# Recognition of the adaptor ClpS by a designed minibinder

ClpS is an adaptor that delivers proteins to an ATP-dependent Clp protease. The target here is the ClpS of a Planctomycetota bacterium, possibly a single domain of the full protein.

Target sequence: MSNASASAVVEEVTQEKEPGKKPKRQPRYHVILWDDPEHTYDYVIRMMKELFHMTDTAGRKLAEQVDKTGRAICLTTTMELAELKRDQIKAYGADPMSMKSKGSMYASIEQAP

The binding site combines a basic strand, K24 to Q26, with a helix running from E80 to Q88, whose acidic side chains flank the nonpolar L81 and L84. Nearby lie R28, T77 and T78. The binder has 63 residues, with a short strand followed by two helices.

Starting binder sequence: QPTDTLHTDEQMEEMKTLQDTYKELMANPEDVPAIEAVQEQITELGTEIDKAAQEAAEAEAAQ

Predicted complex (target, then binder):
Amino acid sequence: MSNASASAVVEEVTQEKEPGKKPKRQPRYHVILWDDPEHTYDYVIRMMKELFHMTDTAGRKLAEQVDKTGRAICLTTTMELAELKRDQIKAYGADPMSMKSKGSMYASIEQAP
Amino acid sequence: QPTDTLHTDEQMEEMKTLQDTYKELMANPEDVPAIEAVQEQITELGTEIDKAAQEAAEAEAAQ
């Protein structure tokens, strides 16, 4: 059963240092999952495992944090990946090809400090 | 910021192209294979950028 998409690639090569082409700093973004009384812990745990590759234990801990505090940070990453993950959460509980679904939880992104 | 990512010029350009493509596809999301391909490409590039930042931090700590 394959459920991995490339997030597990391990590279031994370090980034090359180029004298005239220095990497540019970009801010990181948190992907935030907001509490929703219409979704179960199992729903949240499954979503965290599928979209963020969390263990069952990590997904349950995140679900507990969302329930306890109203929100939790799922991932901190580049803006573009954060936006993608936010969109994936917002589409998770709905048919991704149907704009009429009401089954998804709310997510947002927020620039990390 | 200490937690900022580091992008090469090539990575920045590639990510912008992928993001533009993704937004265009999602404006009318009928082409599911293309949407899935671009999502995978964004994930791979974002993961690569994050991994490089983590490796740089680990190398600095290890001296």
């Amino acid at each position: 059963m394959s459920n991995a998409s490339a997030s597990a690639v391990v590279e031994e090569v370090t980034q090359e240092k180029e004298p005239g082409k220095k990497p540019k700093r970009q801010p990181r973004y948190h992907v935030i999952l907001w509490d929703d009384p219409e979704h179960t812990y199992d729903y949240v745990i499954r979503m965290m495992k599928e979209l963020f590759h969390m263990t069952d234990t990590a997904g349950r801990k995140l679900a507990e944090q969302v329930d306890k505090t109203g929100r939790a940070i799922c991932l901190t990453t580049t803006m573009e990946l954060a936006e993608l993950k936010r969109d994936q959460i917002k589409a998770y509980g709905a048919d991704p090809m149907s704009m009429k679904s009401k089954g998804s939880m709310y997510a947002s992104i927020e620039q990390a400090p | 910021q200490p937690t900022d990512t580091l992008h090469t010029d090539e990575q920045m350009e590639e990510m912008k192209t992928l993001q533009d493509t993704y937004k265009e596809l999602m404006a009318n999301p009928e082409d599911v294979p293309a949407i899935e391909a671009v999502q995978e490409q964004i994930t791979e590039l974002g993961t690569e950028i994050d991994k490089a930042a983590q490796e740089a931090a680990e190398a600095e700590a290890a001296q």

Binder residues 5 to 7 pair with the target's strand, while the binder's helices rest against the target's helix. All structures and effects described here are predictions from a model, untested by experiment. Each mutant is made from the best design so far, called the current lead, and compared with it.

## The helices and the link to the strand

The first mutant combines Y22I and T43L, and is predicted to bind much more weakly than the starting design. Binder Y22 normally lies against the target's L84 and hydrogen bonds to D87, while binder T43 touches L81. Isoleucine cannot supply that hydrogen bond, a plausible cost. However, the model finds no reliable placement for this mutant, and neither swap can be blamed alone.

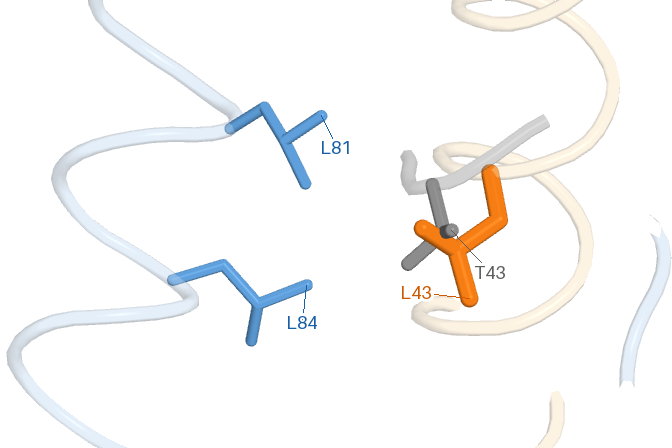
T43L near the target's L81 and L84, with the old side chain in gray, the new one in orange and target residues in blue. Each close-up shows one of several predicted models, with close polar atoms joined by dashes; a bond that most other predictions lack is treated as absent in the text.

With V32T and E55K, predicted binding is essentially unchanged. Both positions belong to the binder's second helix, and neither makes lasting contact with the target before or after the swaps. That probably explains why even a charge reversal passes unnoticed. The starting design remains the current lead.

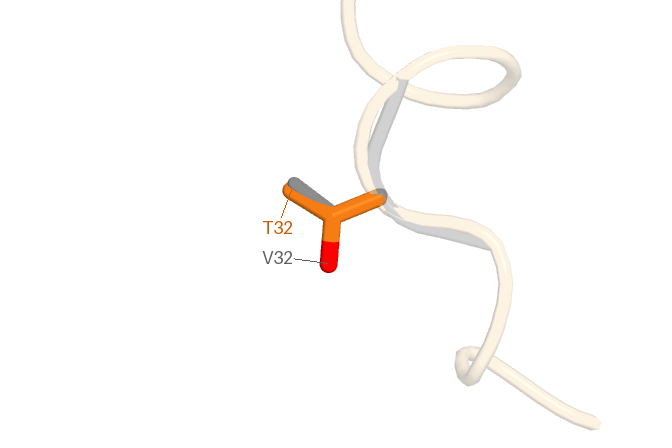
V32T, with no target residue near enough to be drawn.

The pair T8I and M12A is strongly disfavored by the calculation. Binder T8, in the loop after the strand, only grazes the target's P23, whereas M12, on the first helix, rests against the target's K24. Alanine is probably too short to reach the hydrocarbon stem of that lysine, though the mutant's position is too uncertain to show this.

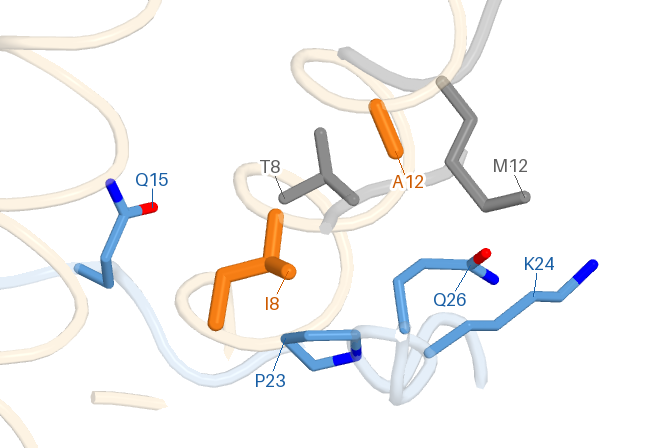
T8I and M12A beside the target's Q15, P23, K24 and Q26.

A mutant carrying I42L and D50K is expected to be a far weaker binder. In the current lead, I42 fits against the target's E80, L81 and L84, and D50 forms a salt bridge with the target's R28 and a hydrogen bond with T77. No dependable complex emerges after the swaps. Lysine would bring positive charge toward an arginine, and leucine may fit differently from its isomer.

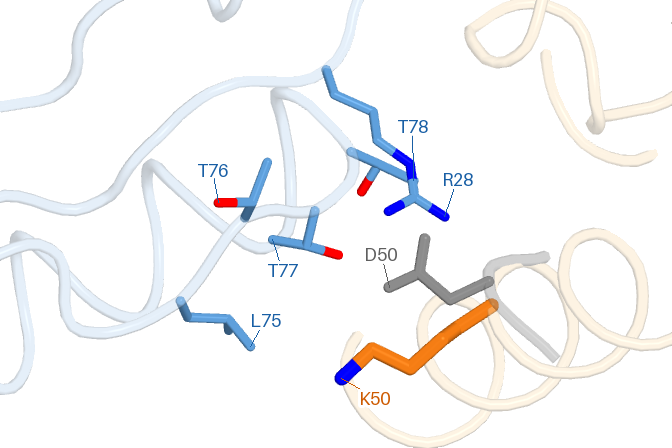
D50K near the target's R28 and L75 through T78.

M12A returns alongside I49H, and this mutant is predicted to bind worse. Besides shortening the side chain that covers the target's K24, it puts a polar ring where binder I49 meets the target's T78. The binding mode is again unresolved. Two losses involving M12A cast suspicion on it, without separating it from its partners. The starting design still stands.

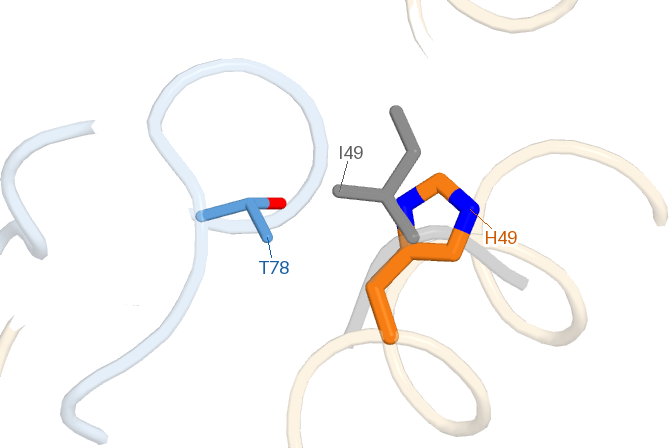
I49H beside the target's T78.

## The strand pairing and the acidic patch

H7L with Q19W is predicted to bind more tightly, and becomes the current lead. Binder L7 keeps the histidine's backbone pairing with the target's K24 and its contact with Q26. On the first helix, W19 gives up the glutamine's hydrogen bond to the target's E83 and lies across E80 and E83. Hydrogen bonds from binder Q1 and T5 to the target's R25 and Q26 backbone also lapse. Covering the carbon-rich stems of polar residues may outweigh these losses, though either swap could supply the gain.

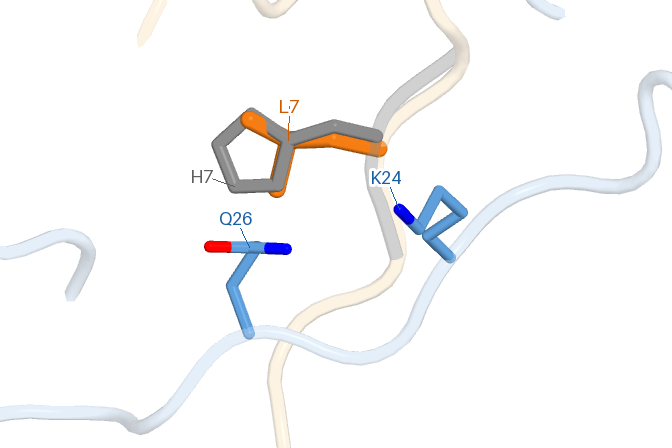
H7L against the target's K24 and Q26.

The calculation favors T5V with M12L, and both swaps are carried forward. Valine resembles threonine in shape and suits a strand. It preserves the backbone pairing with the target's Q26 and the contact with R28, while surrendering a hydrogen bond to that arginine. Binder M12, which in the preceding lead only brushes Q26, becomes a leucine that rests on both K24 and Q26. Closer nonpolar contact along the target's strand is a reasonable explanation.

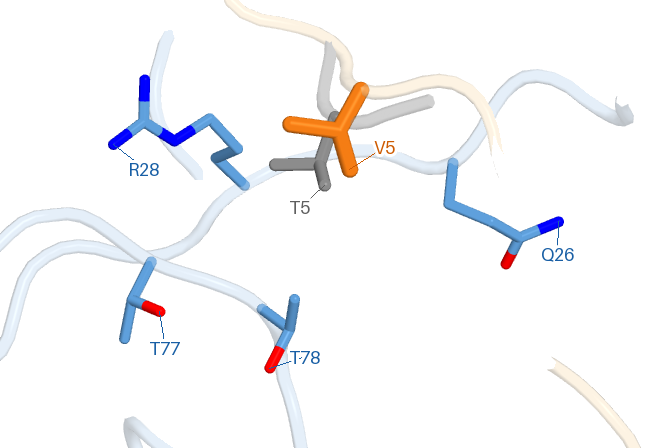
T5V among the target's Q26, R28, T77 and T78.

Introducing W19R and I49T gives a mutant that is predicted to bind much worse. Binder R19 gains a salt bridge with the target's E83 and still touches E80, but loses the contact with L84 that tryptophan makes in the current lead. The smaller T49 scarcely reaches the target's T78. Elsewhere, binder L12 leaves the target's K24, and T3 loses a hydrogen bond to P113. An exposed ion pair, competing with water, apparently cannot make up for all this.

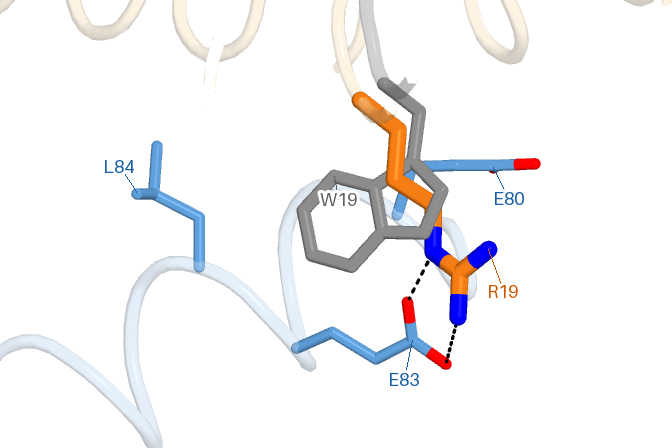
W19R facing the target's E80, E83 and L84.

The mutant with V5Y and L6W is expected to be a weaker binder. On the binder's strand, Y5 extends past the target's R28 to T77 and T78, and W6 adds K24 to the leucine's contacts with P23 and R25. Meanwhile, binder D50 loses its salt bridge with R28 and binder D4 leaves the target's Q26. The large rings may gain their contacts by displacing others.

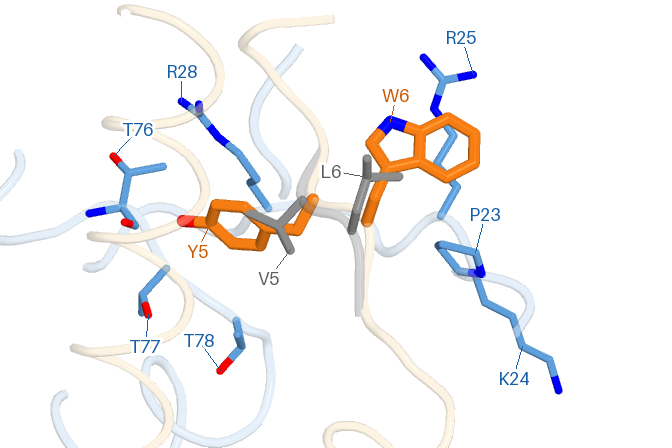
V5Y and L6W near the target's P23 through R25, R28 and T76 through T78.

V5E together with Y22L is heavily disfavored by the calculation. Binder E5 retains the strand pairing, reaches the target's T78 and forms a salt bridge with R28. L22, however, hardly meets the target's L84 and cannot hydrogen bond to D87 as tyrosine does. Binder D9 also loses its salt bridge with the target's K24. As with Y22I, removing the tyrosine accompanies a large loss, although glutamate's poorer suitability for a strand may contribute.

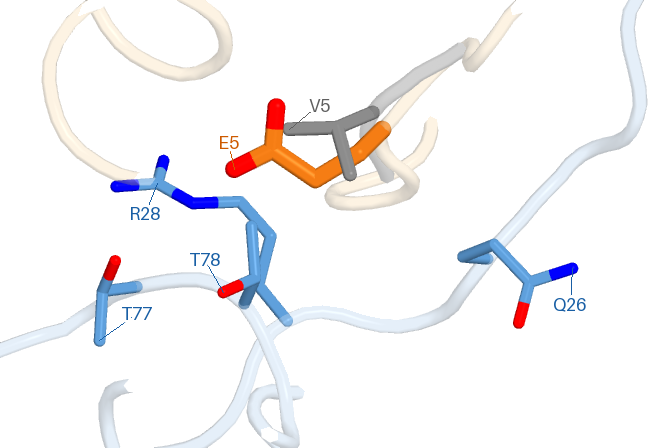
V5E beside the target's Q26, R28, T77 and T78.

E10R and L12Y leave predicted binding about where it was, and neither is kept. Arginine abolishes the salt bridge between binder E10 and the target's K21 and finds no stable partner. Binder Y12 covers the target's K24 but no longer Q26. Unless the effects cancel, this peripheral ion pair matters little and position 12 can accommodate a ring.

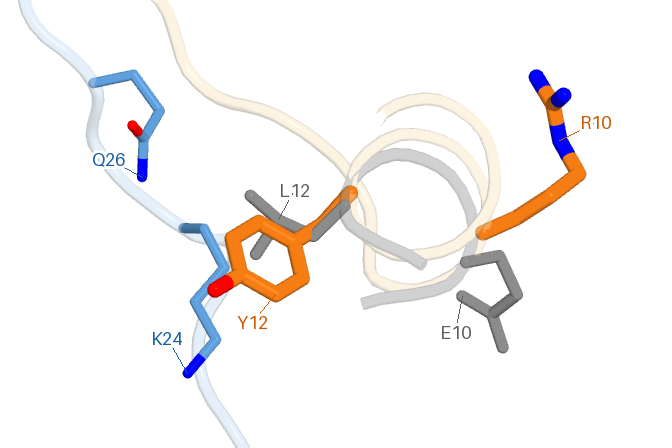
L12Y and E10R, with the target's K24 and Q26.

## The helical face and the edge of the strand

With Y22R and Q39S, the binder is predicted to bind more weakly. R22 still lies on the target's L84 and exchanges the hydrogen bond to D87 for a salt bridge. S39, on the second helix, touches L84 as the glutamine does. Since the partners are preserved, the contacts offer no clear explanation. A flexible arginine and a small serine may simply enclose the leucine less well.

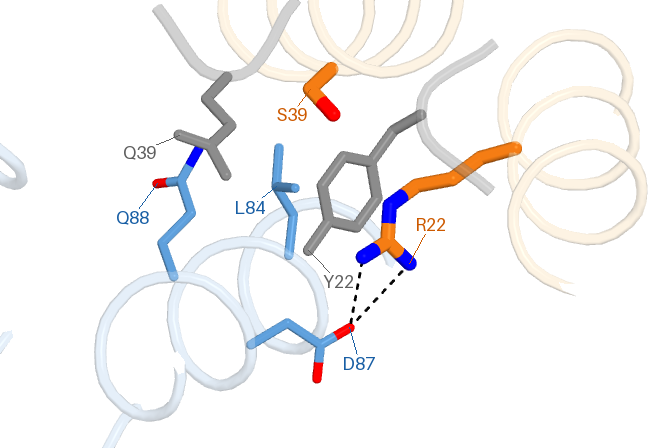
Y22R and Q39S around the target's L84, D87 and Q88.

Combining L12V and M15I is expected to produce a much weaker binder. V12 keeps the target's Q26 but falls short of K24, while I15 retains the methionine's contact with the target's E80. Binder T43 also separates from the target's L81. Both new side chains branch next to the backbone, which helices tolerate poorly, so the binder's first helix may be less stable or seated differently.

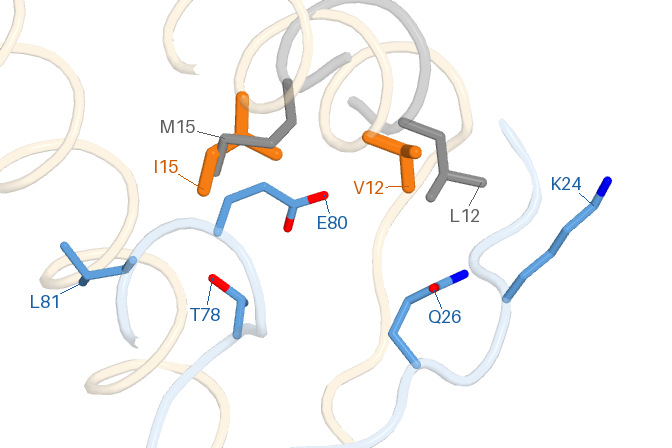
M15I and L12V near the target's K24, Q26, T78, E80 and L81.

L7M with W19F is predicted to bind better and takes over as the current lead. Binder M7 maintains the backbone pairing with the target's K24 and the contact with Q26. F19 covers the target's E80 and E83, though it does not reach L84. No new partner accounts for the gain. A flexible methionine or a more compact ring may fit the existing surface more closely.

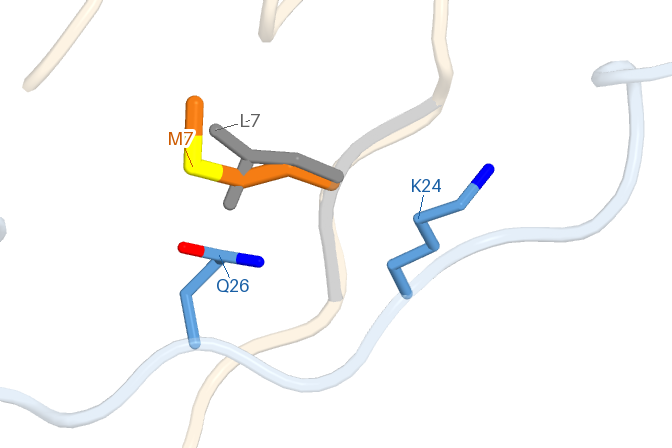
L7M against the target's K24 and Q26.

The next mutant, M7Q with Q39F, is predicted to bind far more weakly. The contacts reveal little: binder Q7 still pairs with the target's K24 and touches Q26, and F39 meets the target's L84 as glutamine does. Greater polarity at position 7 or crowding by the rigid ring at position 39 could be responsible.

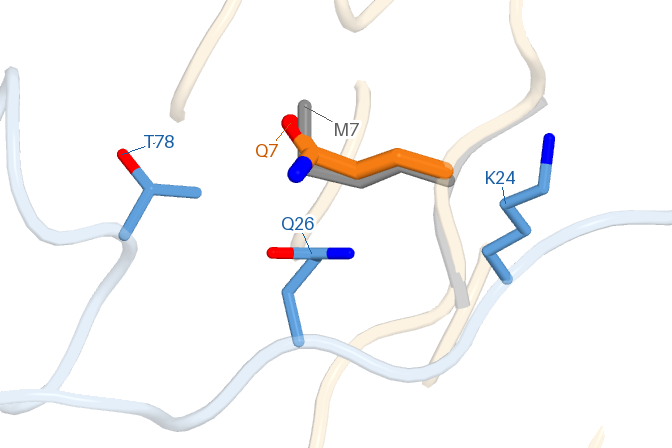
M7Q beside the target's K24, Q26 and T78.

The calculation strongly disfavors M15P with F19L and cannot settle on a complex. In the current lead, both binder residues rest on the target's E80, and F19 also covers E83. Proline lacks the backbone hydrogen needed within a helix and is likely to distort this segment. Leucine also removes the flat aromatic face, so the two effects cannot be separated.

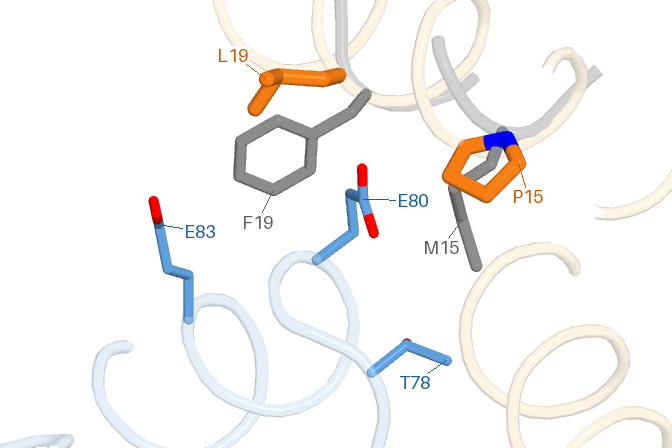
F19L and M15P near the target's T78, E80 and E83.

For I42K with D50E, the prediction is again much weaker binding, with no well-defined position on the target. Binder I42 sits against the target's L81 and L84, where a lysine would have to bury its charge. Glutamate preserves the charge of binder D50, but its extra length may spoil the hydrogen bond to the target's T77. Positions 42 and 50 have only been changed together, so either may be the sensitive one.

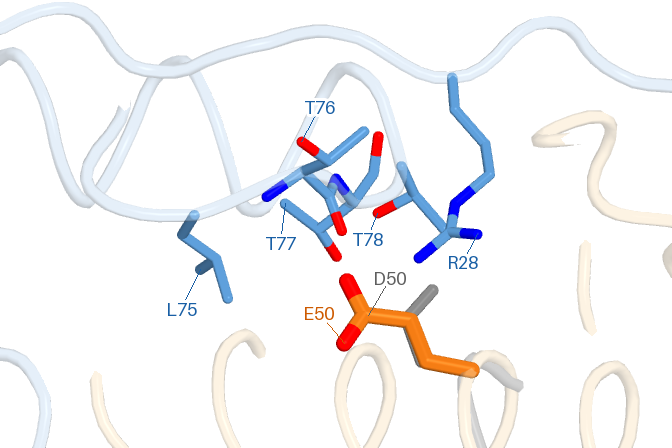
D50E near the target's R28 and L75 through T78.

M7Q, now paired with F19H, is predicted to bind about as well as the current lead, which stays in place. Binder Q7 preserves the contacts with the target's K24 and Q26. H19 keeps a ring against the target's E80 and hydrogen bonds to E83. Unless histidine is masking a penalty, glutamine is acceptable at position 7, which points to Q39F as the likelier cause of the earlier loss.

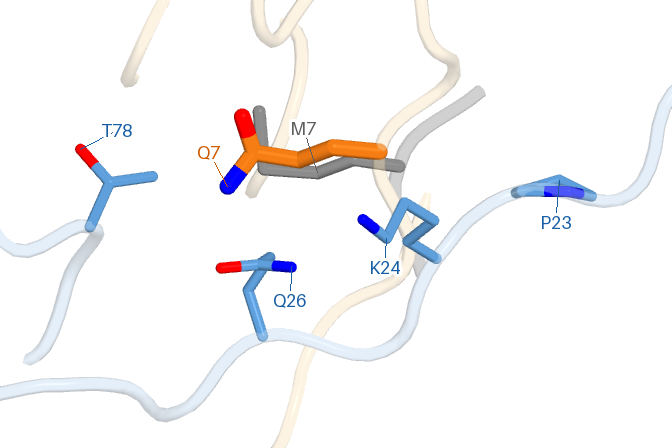
M7Q among the target's P23, K24, Q26 and T78.

The mutant bearing D4Y and T43W is expected to be a stronger binder, and both swaps are kept. Binder T43 touches only the target's L81, whereas W43 spreads across F52, H53, L81 and K85, a patch whose rings and hydrocarbon chains suit a broad indole. In the loop before the binder's strand, Y4 leaves the target's Q26 but stays against R25 and adds a hydrogen bond to it. Binder P2 gains a backbone hydrogen bond to the target's R28. The tryptophan's reach is an appealing explanation, but the credit belongs to the pair.

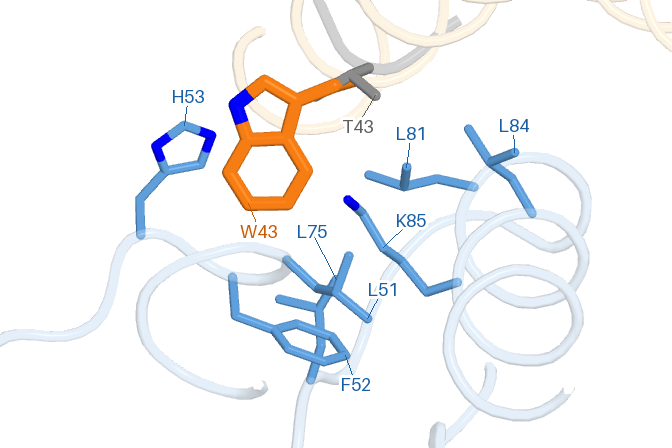
T43W among the target's L51, F52, H53, L75, L81, L84 and K85.

## The assembled interface

This last mutant is the best design overall. It differs from the start by D4Y, T5V, H7M, M12L, Q19F and T43W, is predicted to bind much more tightly, and has a confidently modelled interface.

Final binder sequence: QPTYVLMTDEQLEEMKTLFDTYKELMANPEDVPAIEAVQEQIWELGTEIDKAAQEAAEAEAAQ

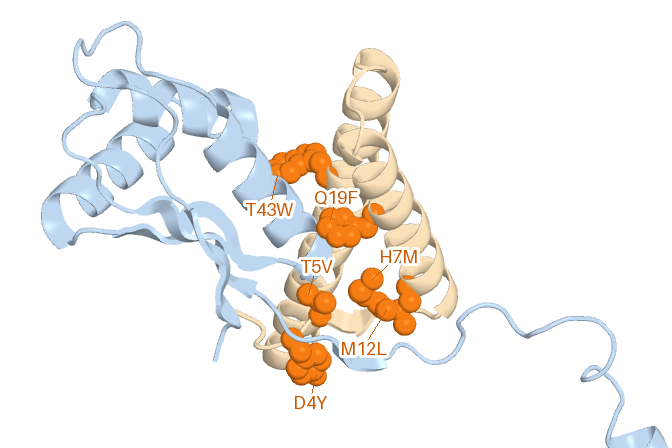
The whole final complex, with the target in pale blue, the binder in pale orange and the side chains that differ from the start as orange spheres.

Because the swaps come in pairs, preferences at single positions remain inferences. Along the target's strand, the predictions favor backbone pairing of binder positions 5 and 7 with Q26 and K24. Valine suits position 5, leucine position 6, and methionine or possibly glutamine position 7. Position 12 appears to need at least the reach of leucine, and tyrosine at position 4 complements the target's R25.

On the target's helix, the predictions favor methionine at binder position 15 and a ring at 19 over E80 and E83. Binder Y22 links the target's L84 and D87, with Q39 and I42 also enclosing L84. A tryptophan at 43 extends the interface from the target's L81 to F52, H53 and K85, while binder I49 and D50 hold the target's T78 and T77.

The calculations argue against short side chains at binder positions 12 and 49, proline or branching next to the backbone at 15, large rings at both 5 and 6 or at 39, and lysine at 42 or 50. Mutants that add salt bridges at 5, 19 or 22 are all disfavored. Despite its many charges, this site is predicted to reward well-fitted nonpolar and aromatic surfaces, supported by strand pairing and well-placed hydrogen bonds.